The starting design was a 67-residue minibinder of two helices, set against a bacterial protein containing a type IV Mrr restriction endonuclease domain.

Target: MDAFEQLVGEILRMKGFWVHTSVKVGLTKEEKRLIGRYSAPRWELDVVGYRGSDNVLQIVECKSYLDSIGVQAASFVEAELGHGGRYKLFNEKPVREVVCKRLVAQLVESGACAATPKVQLALACGKFKSNHDRQSVSEYFNKNGWELWDDTWLRDSLRSMANMGYQNQMSAVVAKLLLRGTLE

Starting design: GREERERVARELLYAARMYSETLLDVIRAMERGDSGRAIQRAIEAHAFWTNRLYEVKRRGLELIAAS

The structures and outcomes described here were all computed, and none was measured in an assay.

The binder's first helix ran along the target's helical surface from Leu178 to Arg155, presenting mostly nonpolar side chains. Its second helix returned past target Tyr65 and Leu66, crossed Ala3, Gln6, Leu7 and Glu10, and ended near Leu177. Polar links included a salt bridge from binder Glu31 to target Arg159 and a hydrogen bond from binder Tyr54 to target Glu10. Each variant was made by mutating the reference, meaning the best binder so far, and was compared with it.

## Variant 1

Changing isoleucine 27 to leucine, alanine 47 to leucine and leucine 53 to phenylalanine gave a poorer predicted binder. On the first helix, Leu27 kept target Leu158 and Arg159 and added Arg155. On the second, Phe53 retained target Tyr166 and Met170, while Leu47 exchanged contact with target Ala3 and a backbone hydrogen bond to Gln6 for packing against Gln6 and Leu7. The larger side chains may have fitted less comfortably, but their effects could not be separated. The starting design remained the reference.

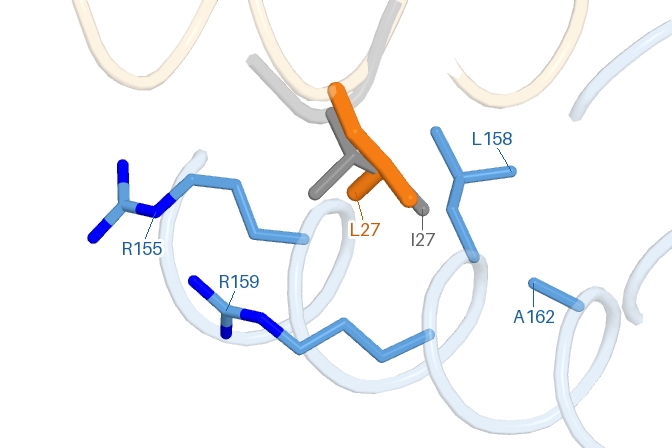
Isoleucine 27 to leucine beside target Arg155, Leu158, Arg159 and Ala162, with the old side chain gray, the new one orange and target residues blue. In every panel, a dashed line is a polar contact in that particular model; the discussion ignores those that don't recur across predictions.

## Variant 2

With isoleucine 39 to alanine and alanine 47 to glycine, computed binding fell sharply. Ala39 still reached target Tyr65, but Gly47 lost target Ala3 and only grazed Gln6. Both mutations removed nonpolar surface from the second helix, and glycine also tends to destabilize helices, which may explain why new contacts elsewhere did not compensate. Neither was kept.

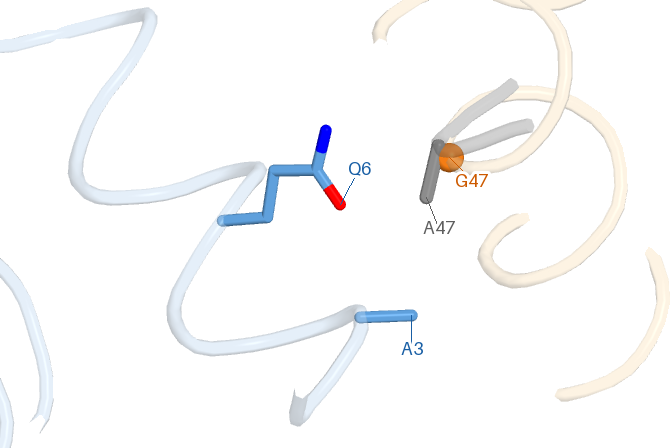
Alanine 47 to glycine, with target Ala3 and Gln6.

## Variant 3

Histidine 46 to phenylalanine, together with arginine 59 to glutamate, made a better predicted binder. His46, midway along the second helix, had only brushed target Leu7 and Met161, whereas Phe46 rested against Leu7 and Glu10. Binder Tyr19 also gained a hydrogen bond to target Glu10, although binder Thr50 lost its packing there.

Position 59 had no lasting contact with the target in either form. The likelier contributor was therefore the phenyl ring, which suits a leucine neighbour better than a polar imidazole does, though an indirect effect of the charge reversal remained possible. This variant became the reference.

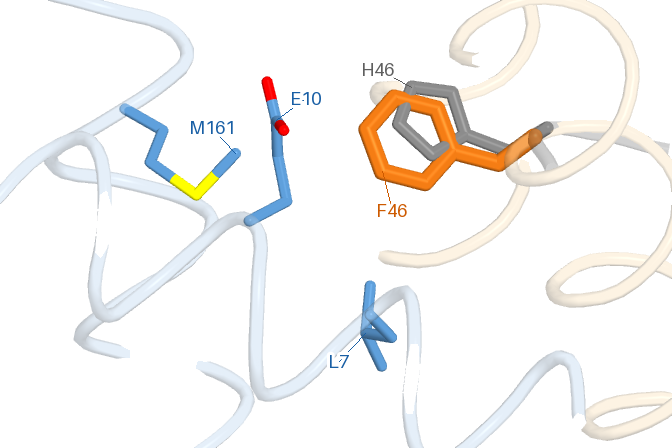
Histidine 46 to phenylalanine, with target Leu7, Glu10 and Met161.

## Variant 4

Valine 8 to tryptophan and glutamine 40 to isoleucine left computed binding essentially unchanged. Ile40 lay against target Leu66, as glutamine had. Early in the first helix, the bulky Trp8 met target Val174 and Leu178 instead of Leu177. The binder settled differently, with its Arg5 and Ala9 also leaving target Leu177, so one set of contacts seemed to have replaced another. The reference stood.

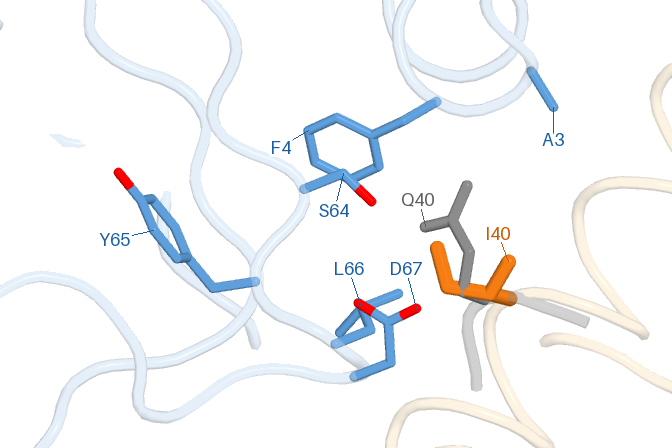
Glutamine 40 to isoleucine, with target Ala3, Phe4 and Ser64 through Asp67.

## Variant 5

The variant carrying isoleucine 27 to methionine and isoleucine 43 to valine was much less likely to bind, by the model. Met27 preserved the contacts with target Leu158 and Arg159. On the second helix, Ile43 had spanned target Ala3, Phe4, Leu7 and Tyr65, but the shorter valine lost both aromatic partners. An underfilled hydrophobic patch was a plausible cause, although methionine's flexibility could have contributed. Both mutations were dropped.

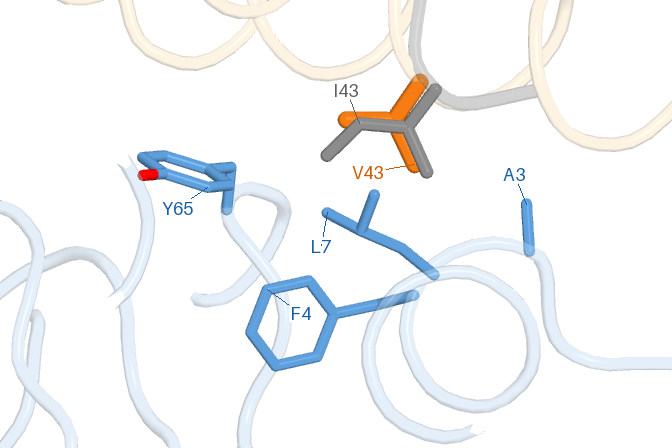
Isoleucine 43 to valine, with target Ala3, Phe4, Leu7 and Tyr65.

## Variant 6

Computed binding went up with glutamine 40 to asparagine, alanine 47 to valine and threonine 50 to valine, all on the second helix. Asn40 kept target Leu66, and Val47 kept target Ala3 and Gln6. Val50 sat against target Glu10, which threonine had only skimmed in the reference. The valines probably supplied compact nonpolar surface against the carbon portions of these target side chains, but no mutation could be credited alone. All three were carried into the new reference.

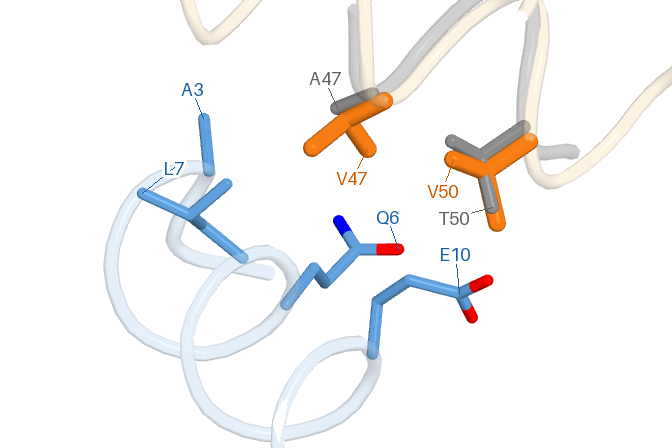
Alanine 47 to valine and threonine 50 to valine, with target Ala3, Gln6, Leu7 and Glu10.

## Variant 7

Leucine 13 to lysine, methionine 30 to leucine and tyrosine 54 to histidine produced an equally good predicted binder. Lys13 still touched target Val174, presumably through its carbon chain. Leu30, late in the first helix, held target Tyr65 and Arg155 but lost Leu158. His54 gave up tyrosine's hydrogen bond to target Glu10 and formed one with Arg13, possibly an even exchange. The reference was retained.

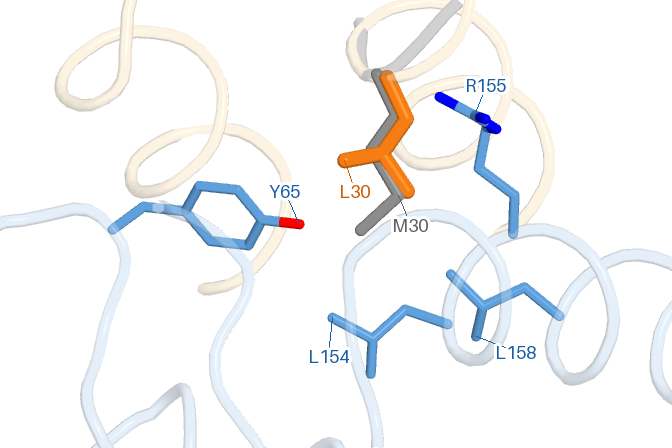
Methionine 30 to leucine, with target Tyr65, Leu154, Arg155 and Leu158.

## Variant 8

Combining isoleucine 43 to histidine with serine 67 to leucine yielded a far poorer predicted binder. His43 kept target Phe4 and Leu7 but lost Ala3 and Tyr65, and binder Met30 lost target Leu158. At the binder's tail, Leu67 gained a contact with target Arg180. A flat, polar ring probably matched the hydrophobic patch badly. As in variant 5, replacing Ile43 coincided with losing target Tyr65 and with a large predicted decline. The variant was discarded.

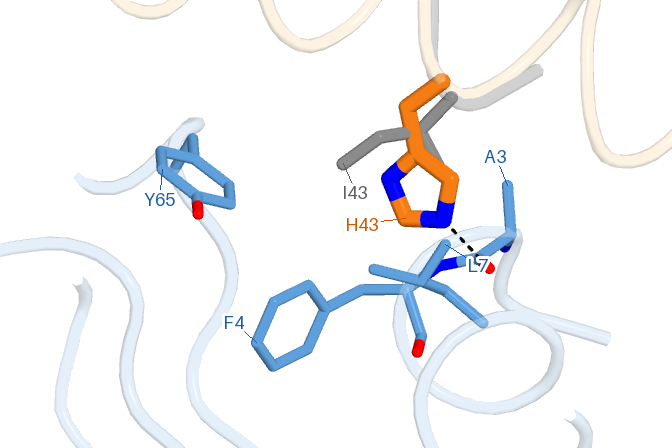
Isoleucine 43 to histidine, with target Ala3, Phe4, Leu7 and Tyr65.

## Variant 9

After alanine 9 to leucine, asparagine 40 to glutamine and lysine 57 to methionine, the design was about as likely to bind, by the model. The binder repositioned, with the larger Leu9 meeting target Ala175 in place of Leu177 and Leu178. Met57 extended lysine's contact with target Met170 to Ser171 and Val174, and Gln40 stayed on target Leu66. Gains and losses apparently balanced, and the reference did not change.

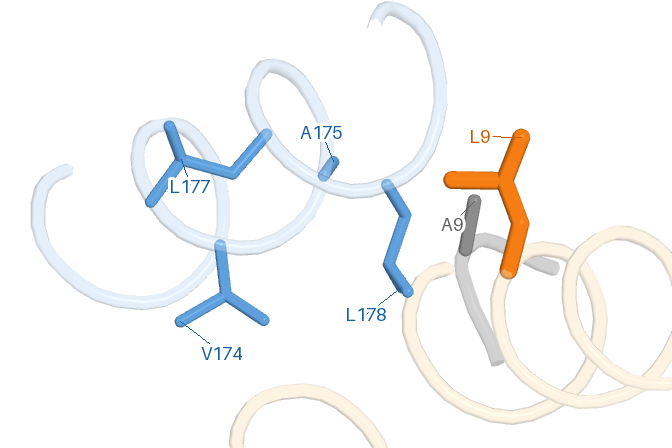
Alanine 9 to leucine, with target Val174, Ala175, Leu177 and Leu178.

## Variant 10

Computed binding held steady with leucine 12 to lysine, glutamate 31 to aspartate and leucine 63 to alanine. Lys12 lost leucine's contacts with target Met170, Val173 and Val174, while Ala63 no longer reached target Leu177. Asp31 formed salt bridges with both target Arg155 and Arg159, where glutamate had bridged only to Arg159. That may have offered some compensation, but the contacts did not really explain why so much lost packing was tolerated. Nothing was carried forward.

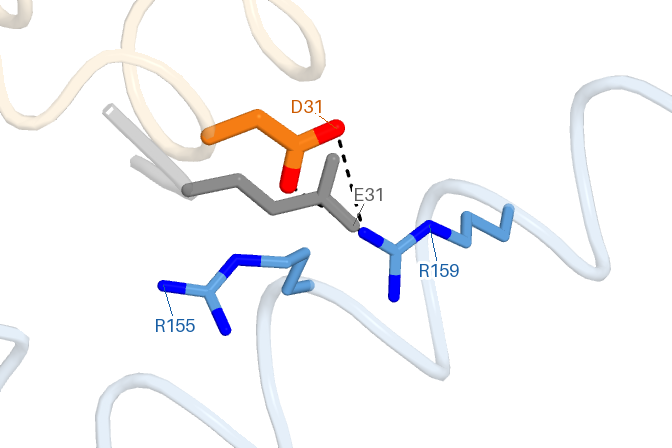
Glutamate 31 to aspartate, with target Arg155 and Arg159.

## Variant 11

Alanine 9 to leucine, tyrosine 19 to arginine and isoleucine 64 to valine made neither a better nor a poorer predicted binder. Leu9 again accompanied a change in seating, this time touching target Ala175 and Leu179. Arg19 lay against target Gln167, giving up tyrosine's contacts with Glu10 and Tyr166, including the Glu10 hydrogen bond. Val64 kept target Leu177 but lost Lys176. This end of the interface seemed able to adopt several comparable arrangements. The reference stayed in place.

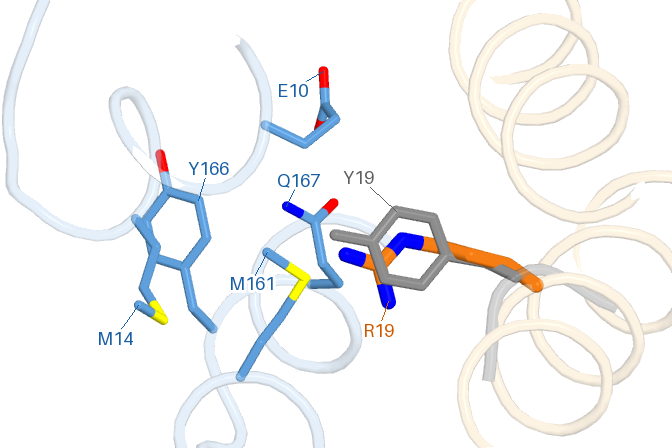
Tyrosine 19 to arginine, with target Glu10, Met14, Met161, Tyr166 and Gln167.

## Variant 12

Isoleucine 27 to leucine, glutamate 31 to aspartate and glutamate 44 to arginine brought no real change in computed binding. Leu27 again added target Arg155, Asp31 again paired with target Arg155 and Arg159, and Arg44 made firmer contact with target Ala3. The tolerance of Leu27 here suggested that the decline in variant 1 had come from binder position 47 or 53, although the backgrounds differed. These mutations were not adopted.

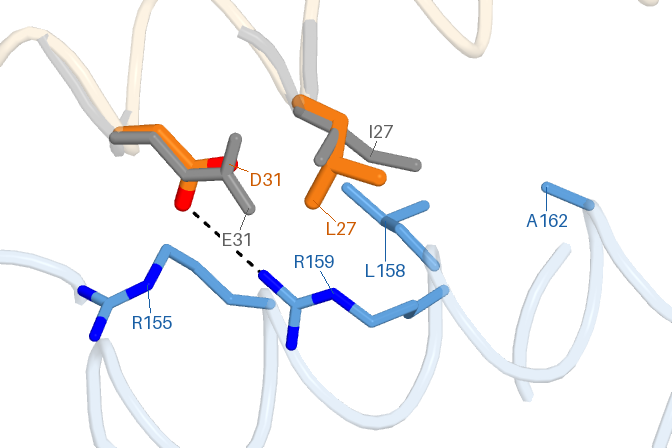
Isoleucine 27 to leucine and glutamate 31 to aspartate, with target Arg155, Leu158, Arg159 and Ala162.

## Variant 13

With glutamate 6 to lysine and arginine 17 to lysine, the design was no more or less likely to bind, by the model. Lys6 loosened the contact with target Leu178, and Lys17, like arginine, only brushed target Gln167. Neither first-helix position had formed a salt bridge with the target, which may explain why even a charge reversal mattered little. The reference was kept.

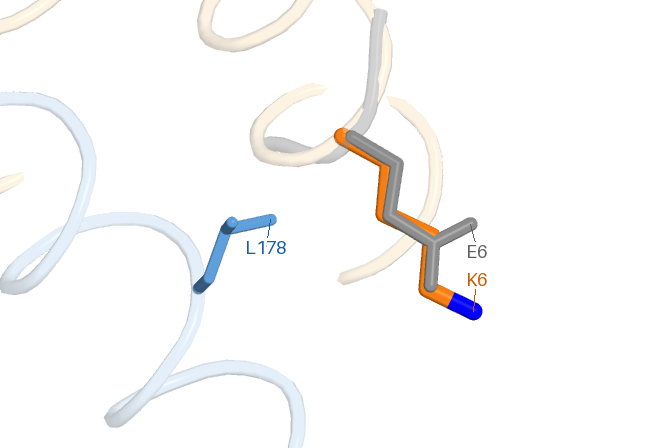
Glutamate 6 to lysine, with target Leu178.

## Variant 14

Arginine 5 to histidine and glutamate 31 to leucine sent computed binding down. His5 touched target Leu177, Arg180 and Gly181 but lacked arginine's hydrogen bond to the Leu177 backbone. Leu31 stayed against target Arg155 but could not form the salt bridge to Arg159. Because the Arg5 hydrogen bond had vanished in several neutral variants, the missing negative charge was the likelier cause. Both mutations were set aside.

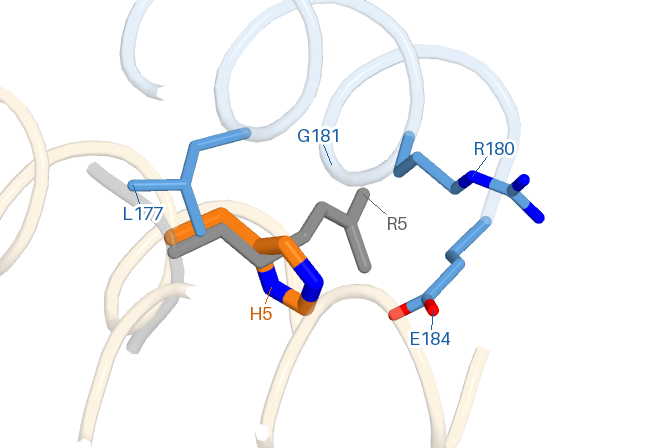
Arginine 5 to histidine, with target Leu177, Arg180, Gly181 and Glu184.

## Variant 15

Restoring starting residues through asparagine 40 to glutamine, phenylalanine 46 to histidine and valine 47 to alanine gave a much poorer predicted binder. Phe46 had engaged target Leu7, Glu10 and Met161, whereas histidine only grazed Leu7, and binder Tyr19 lost its packing against target Glu10. Ala47 kept target Ala3 and regained its backbone hydrogen bond to Gln6, while Gln40 remained on target Leu66. Since Gln40 had been tolerated in variant 9, the loss probably arose at position 46, position 47 or both. The reference was unchanged.

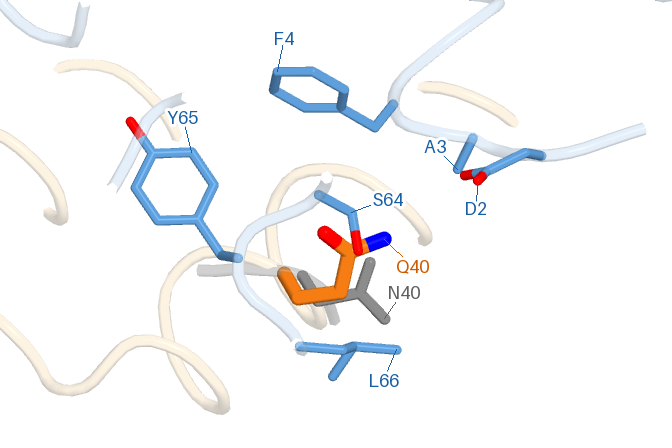
Asparagine 40 to glutamine, with target Asp2 through Phe4 and Ser64 through Leu66.

## The resulting design

The best design was variant 6, a far better predicted binder than the start, with a confidently modelled interface. It carried glutamine 40 to asparagine, histidine 46 to phenylalanine, alanine 47 to valine, threonine 50 to valine and arginine 59 to glutamate.

Final design: GREERERVARELLYAARMYSETLLDVIRAMERGDSGRAINRAIEAFVFWVNRLYEVKREGLELIAAS

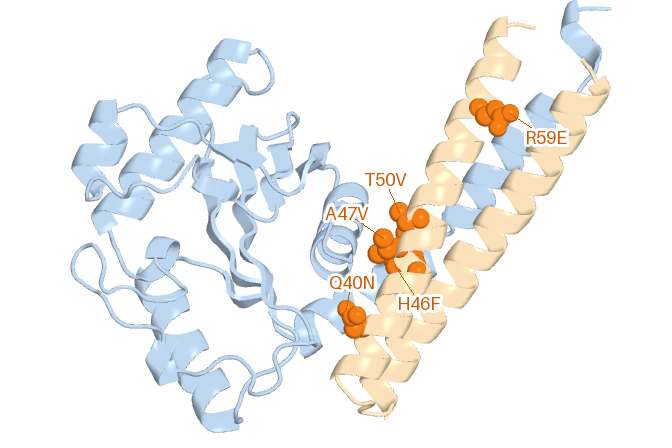
The whole final complex, with the target pale blue, the binder pale orange and side chains that differ from the start as orange spheres.

The predictions favored close nonpolar packing along the binder's second helix, though mutations were always tested in groups. They pointed to isoleucine at 43 against target Ala3, Phe4, Leu7 and Tyr65, phenylalanine at 46 against target Leu7, Glu10 and Met161, and compact valines at 47 and 50 against target Ala3, Gln6 and Glu10. On the first helix, they favored an acidic residue at 31 near target Arg155 and Arg159, and accepted isoleucine or leucine at 27. Binder position 40 and the end of the interface around target Leu177 were more forgiving.

The choices to avoid, judging by the poorer predicted binders, were a shorter or polar side chain at binder position 43, histidine at 46, glycine and possibly leucine at 47, and loss of the negative charge at 31.